# Shaping a minibinder against an EthD domain-containing protein

The target is an EthD domain-containing protein from Chloroflexota.

Target sequence: MKLIALYKEPPDPAAFEKAYFNTHLPLIAKVPGLRRTAITRIRRTLVGDGYSLMAEMYFQDDEVFKAAMKSPEMEAAGDNLNSFADGLVTMMFGAE

Starting minibinder: SKAEQLRNQIIALVYIDESDKLKFDEEKNVVVLDGKEEIDAEKLSEEELIKLLQKVIKIQKKEFKKKGGSLWPVRQARRELKRLKQ

Predicted starting complex, target first:
Amino acid sequence: MKLIALYKEPPDPAAFEKAYFNTHLPLIAKVPGLRRTAITRIRRTLVGDGYSLMAEMYFQDDEVFKAAMKSPEMEAAGDNLNSFADGLVTMMFGAE
Amino acid sequence: SKAEQLRNQIIALVYIDESDKLKFDEEKNVVVLDGKEEIDAEKLSEEELIKLLQKVIKIQKKEFKKKGGSLWPVRQARRELKRLKQ
């Protein structure tokens, strides 16, 4: 199971990058059951809506994923995300 | 469409935090309230979907207090609902 976040181009890319990598990712690392985080810096959009960053967060199974989504650590990460990326994120989950 | 987005969000929220009061039955493709009421979200209007989402949010907030679960997905759903009411 993985959680996917797609980010639109932020109005201040330097501020976004600083907040994301210096504060947000350390908070994400505390989420229980998180196996791996993969970050893709999107260079160009060929078709459809444009995005600048994709984050993928991997969990072993459905039960680990559901527990992580309900964790206080995930809540803290989400609150931090709202402080600098409100209106920019599309979030979804799915299985490999 | 807005209706499709609301249906997907309702189902996603229920999937993350199911309880005896709120479940999704994949075989029937229905939201189940209190183990009795089956709601086919595909048949609901946008207005009815907004009301259902409000009910899901209320139920999950109450369950969060009991379980210590996350508020973030529910808070995002509430913020989205405020935009739709404008």

All structures here are computed, and the effect of each change is inferred from the predicted interface rather than measured.

## The aromatic residues and their neighbouring loops

Round 1 makes the change Y15F in the binder's first helix, and the prediction is essentially unmoved. The tyrosine lies against target M1, K66 and F93 and hydrogen-bonds to D62. Phenylalanine gives up that bond but packs against all four residues and target F65, apparently an even trade. The starting design remains the reference, the best design so far, on which each new change is made.

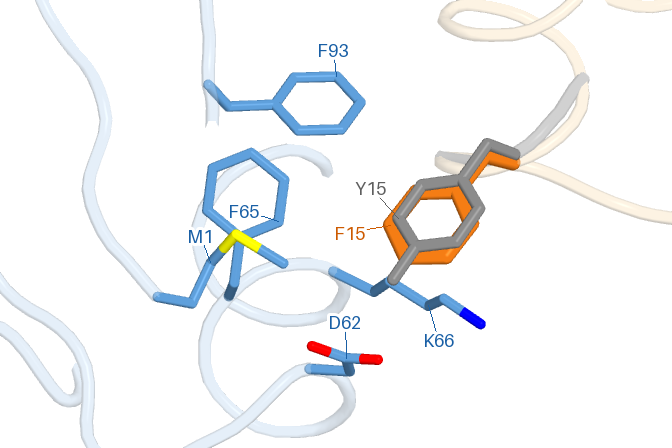
Y15F beside target M1, D62, F65, K66 and F93, with the old side chain in gray, the new one in orange and target residues in blue. Each close-up shows one of several predicted models, with close polar atoms joined by dashes; the description keeps to bonds found in a majority of the models.

Round 2 tries W72Y in the third helix and gives a predicted loss. The tryptophan covers target G78, N82 and M91, with hydrogen bonds to N82 and the G78 backbone. With tyrosine, the binder cannot be placed reliably, which suggests that this version of the interface depends on the larger ring.

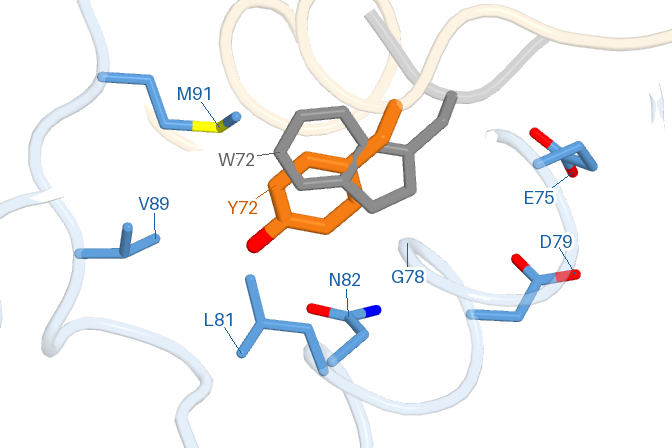
W72Y among target residues including G78, N82 and M91.

In round 3, E18D shortens an acidic loop residue and is favored by the calculation. The glutamate has no consistent partner, whereas the aspartate rests against target K66 and forms a salt bridge with it. That pairing presumably outweighs repulsion from nearby target E63. Binder I16 also picks up target F65, and D18 enters the reference.

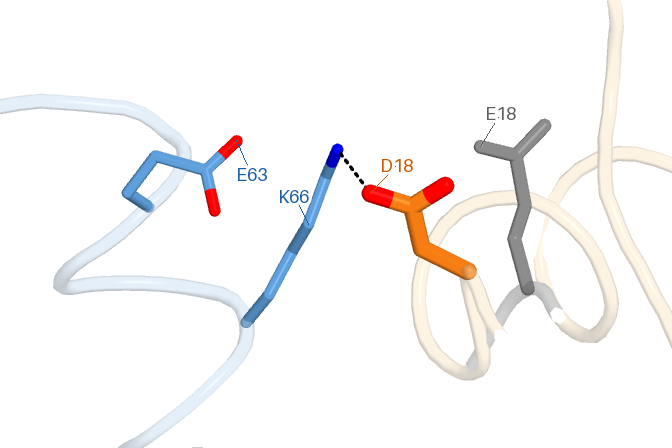
E18D with target E63 and K66.

Round 4 combines Y15F, G69D, W72Y and Q76L, producing a better predicted binder. F15 again adds contact with target F65, and D69 forms a salt bridge to target K70. Y72 settles on target M74, E75 and G78, leaving target M91, which the tryptophan had covered, to L76. The leucine may therefore supply the nonpolar contact that tyrosine alone could not, although no single change can take the credit. All four are carried forward.

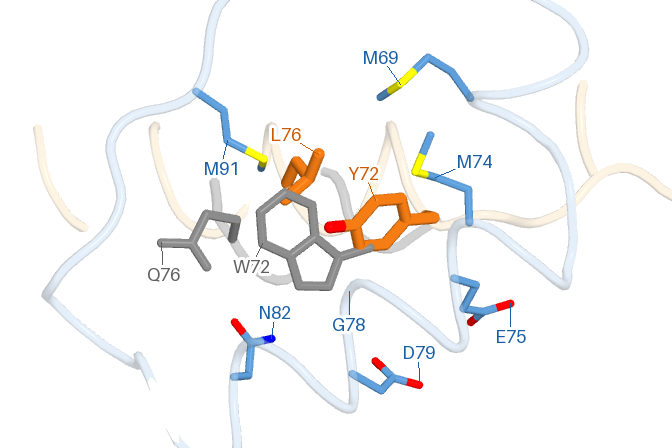
W72Y and Q76L with target residues including M74, E75, G78, N82 and M91.

## Around target K70 and F93

Round 5 puts F64R into the second helix, at a large predicted loss. Both side chains lie against target K70, but arginine brings a positive charge next to the lysine's own. Binder I16 and D69 also lose their packing on that lysine, so repulsion plausibly unsettles the whole cluster.

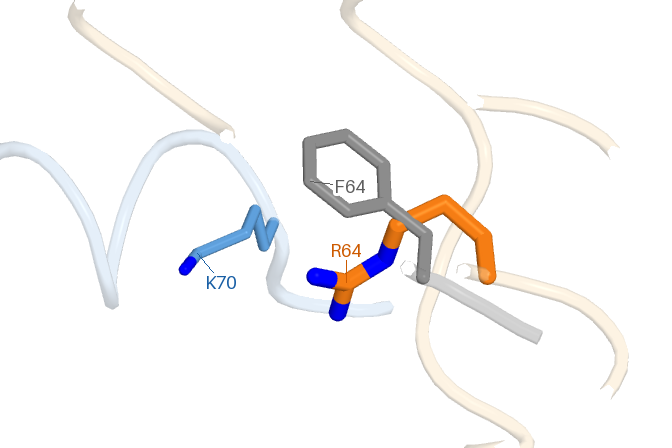
F64R next to target K70.

Round 6, I16W, makes no appreciable difference to the prediction. Isoleucine touches target M69 and K70, while tryptophan spreads over F65, K66, M69 and F93 and hydrogen-bonds to K70 through its backbone. Binder F15 meanwhile loses target M1. The broader coverage brings no net benefit, and the reference keeps I16.

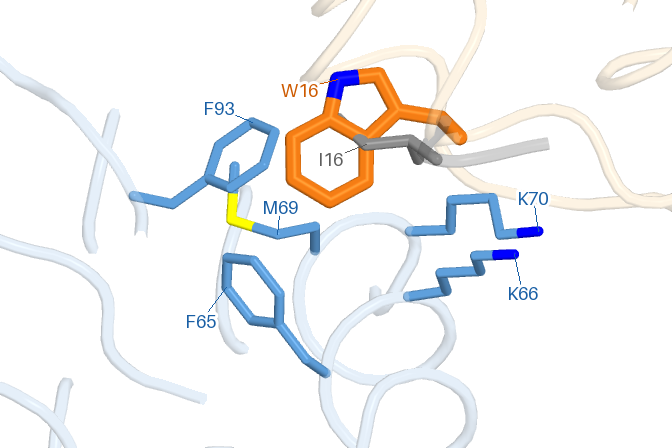
I16W with target F65, K66, M69, K70 and F93.

Round 7 restores tyrosine with F15Y, and the calculation disfavors it. The hydrogen bond to target D62 returns, while packing on D62 and F65 goes. These two residues were interchangeable in round 1, so the preference seems to depend on the rest of the binder. The local contacts, much the same in both rounds, do not explain why.

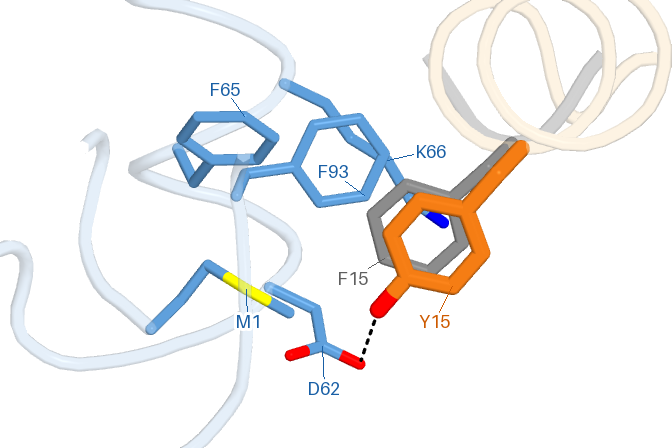
F15Y with target M1, D62, F65, K66 and F93.

## The contact faces of the first and third helices

Round 8 introduces A12K, Y72F, R75K and L76P, and the result is a far poorer predicted binder. In the reference, A12 touches target F93, Y72 lies along the target helix bearing G78, R75 pairs with target E75 and D79, and L76 meets target M91. The variant has no dependable docking arrangement to compare. Proline within a helix and lysine against an aromatic surface are reasonable suspects, but neither is tested separately.

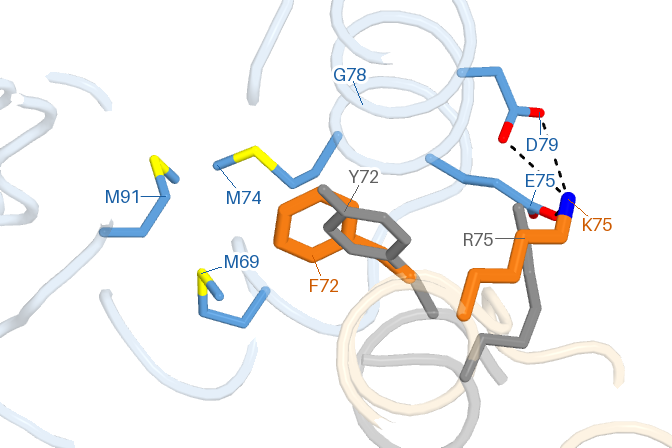
Y72F and R75K with target M69, M74, E75, G78, D79 and M91.

A12I, F15R, P73Y and L76Y come together in round 9 and are strongly disfavored. All four original residues touch nonpolar target side chains, including P73 on target M69, and the variant's position on the target is uncertain. Charge at position 15 or crowding by the three enlarged side chains could be responsible.

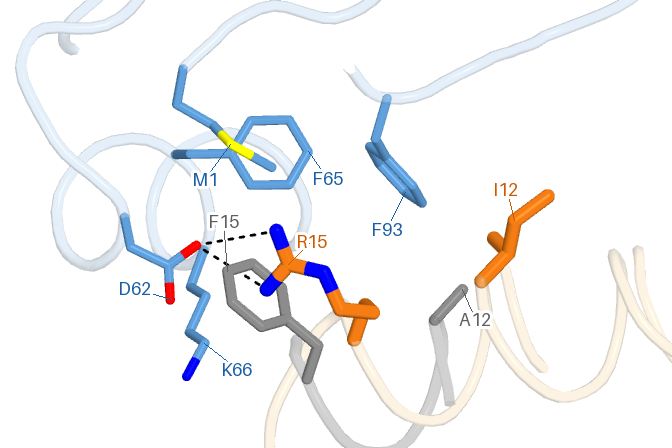
F15R and A12I with target M1, D62, F65, K66 and F93.

Round 10 pairs F15W with L76I and comes out level with the reference, which stays in place. Tryptophan reaches the same target residues as phenylalanine. Isoleucine gives up target M91 and only grazes M69, while the backbones of binder I16 and D17 gain hydrogen bonds to target K70. There appears to be room for a larger ring at position 15, though opposing effects could be cancelling.

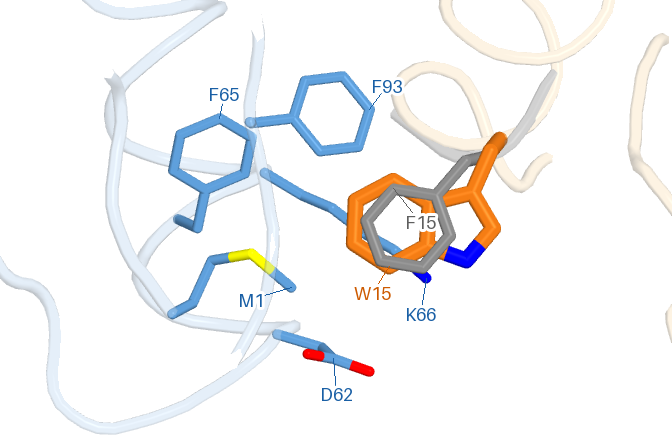
F15W with target M1, D62, F65, K66 and F93.

Round 11 changes the same positions with F15L and L76Y, and the predicted loss is large. No reliable complex emerges to show what becomes of the contacts around target F93 and M91. Leucine may be a poor substitute for the broad ring, or tyrosine too bulky at position 76. L76Y also appeared in round 9, but it is never tried alone.

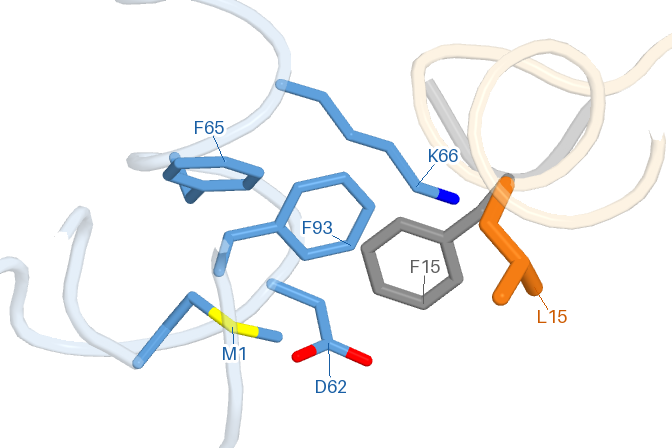
F15L with target M1, D62, F65, K66 and F93.

Y72L, in round 12, yields a poorer predicted binder. Tyrosine spans target M74, E75 and G78, whereas leucine keeps only M74. Glycine leaves an open patch on a helix surface, which a flat ring probably covers better than a branched side chain. Binder I16, F64 and D69 also stop packing against target K70.

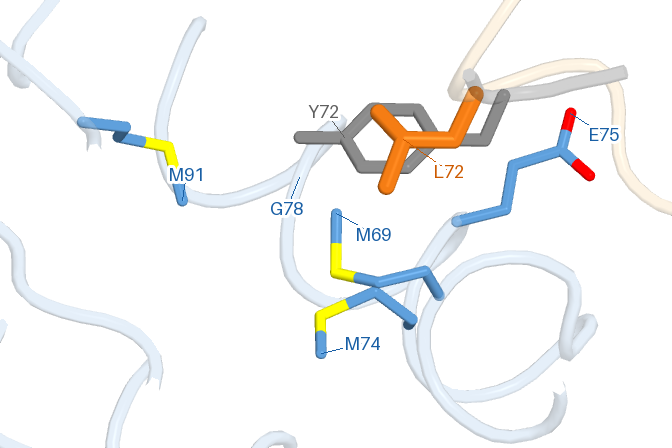
Y72L with target M69, M74, E75, G78 and M91.

Round 13 tries I16L, with neither a clear predicted gain nor a loss. Leucine retains target M69, adds F65 and K66, and exchanges packing on K70 for a hydrogen bond from its own backbone. Together with round 6, this suggests that position 16 accepts hydrophobic side chains of quite different shapes. Isoleucine stays.

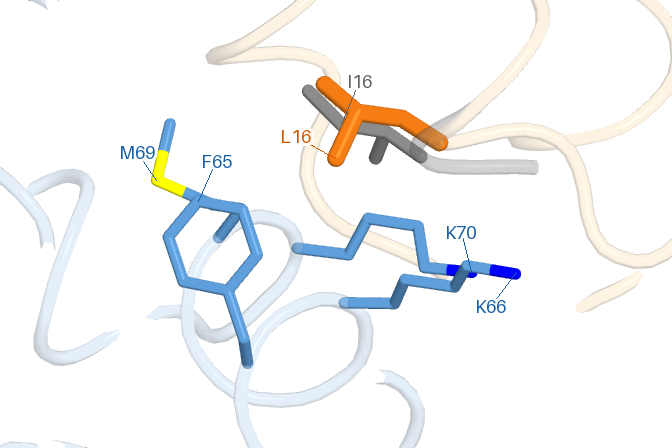
I16L with target F65, K66, M69 and K70.

## Along the target from K70 to D79

Round 14 combines A12F, D17Y, F64E and S70W, which the calculation strongly disfavors. F12 adds target F65 and M69 to the F93 contact, and Y17 leans on target K70. However, E64 loses contact with that lysine despite its complementary charge. Binder S70 had a backbone-to-backbone hydrogen bond with target K70 and another bond to E75, while W70 merely brushes E75. The damage around this loop may outweigh the added packing.

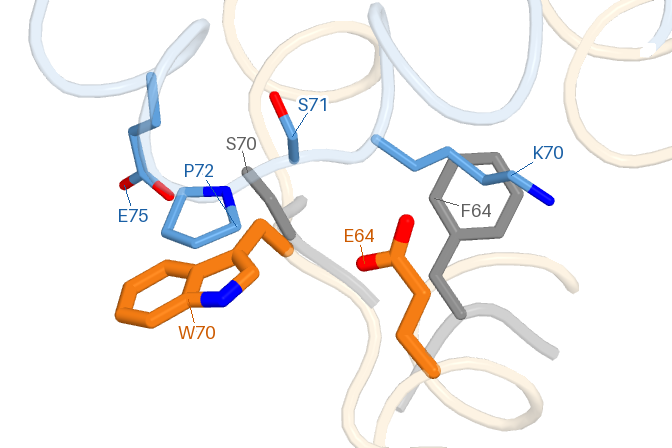
S70W and F64E with target K70, S71, P72 and E75.

Round 15 makes V14A and R75K, for a large predicted gain, and both enter the reference. Neither valine nor alanine at position 14 contacts the target consistently. K75 preserves the arginine's salt bridges to target E75 and D79, without its packing on E75. Elsewhere, binder I16 and S70 gain hydrogen bonds to target K70, S70 loses its bond to E75, and D18 packs against target K66 again. The binder may be seated better, but these modest shifts do not explain the size of the gain or reveal which change drives it.

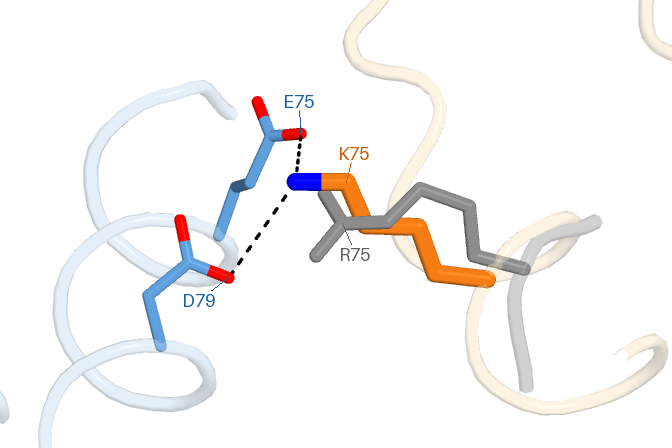
R75K with target E75 and D79.

Round 16 joins S70W with Y72L and gives a much poorer predicted binder, so neither is kept. The serine's hydrogen bonds to the backbone of target K70 and S71 give way to a bond from the W70 backbone to target E75. L72 keeps target M69 and M74 and reaches M91, but leaves E75 and G78, while binder L76 loses M91. The loss exceeds that of Y72L alone, casting suspicion on S70W, although the reference has changed in between.

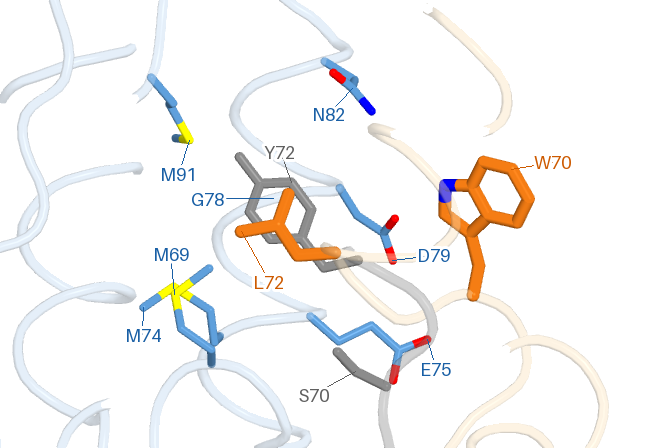
S70W and Y72L, with the old binder laid onto the new pose, beside target residues including M69, M74, E75, G78 and M91.

## The interface as a whole

The best design overall is the round 15 reference, a far better predicted binder than the start. It carries V14A, Y15F, E18D, G69D, W72Y, R75K and Q76L.

Final sequence: SKAEQLRNQIIALAFIDDSDKLKFDEEKNVVVLDGKEEIDAEKLSEEELIKLLQKVIKIQKKEFKKKGDSLYPVKLARRELKRLKQ

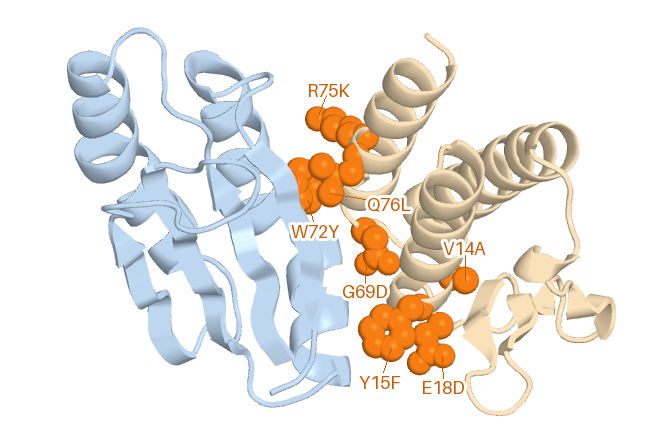
The whole final complex, with the target in pale blue, the binder in pale orange and side chains that differ from the start as orange spheres.

The predictions favor a binder that covers the target's nonpolar surface at F65, M69, M91 and F93. On the binder's first helix, that means an aromatic residue at position 15, with phenylalanine preferred over tyrosine in the later design, and a hydrophobic residue at 16, alongside the small A12. On the third helix, they favor a ring at 72 over target G78, with P73 and L76 meeting the methionines. Tyrosine at 72 is favored only as part of the combination that includes L76.

Around this patch, the favored design pairs binder D18 with target K66 and a positive residue at 75 with target E75 and D79, the best version having lysine there together with A14. Binder F64 and D69 lie against target K70, while the small S70 hydrogen-bonds to its backbone.

The calculations argue against arginine at binder position 64 and leucine at 72. Less certainly, because they appear only in combinations, they also discourage tryptophan at 70, proline or tyrosine at 76, and non-aromatic residues at 15.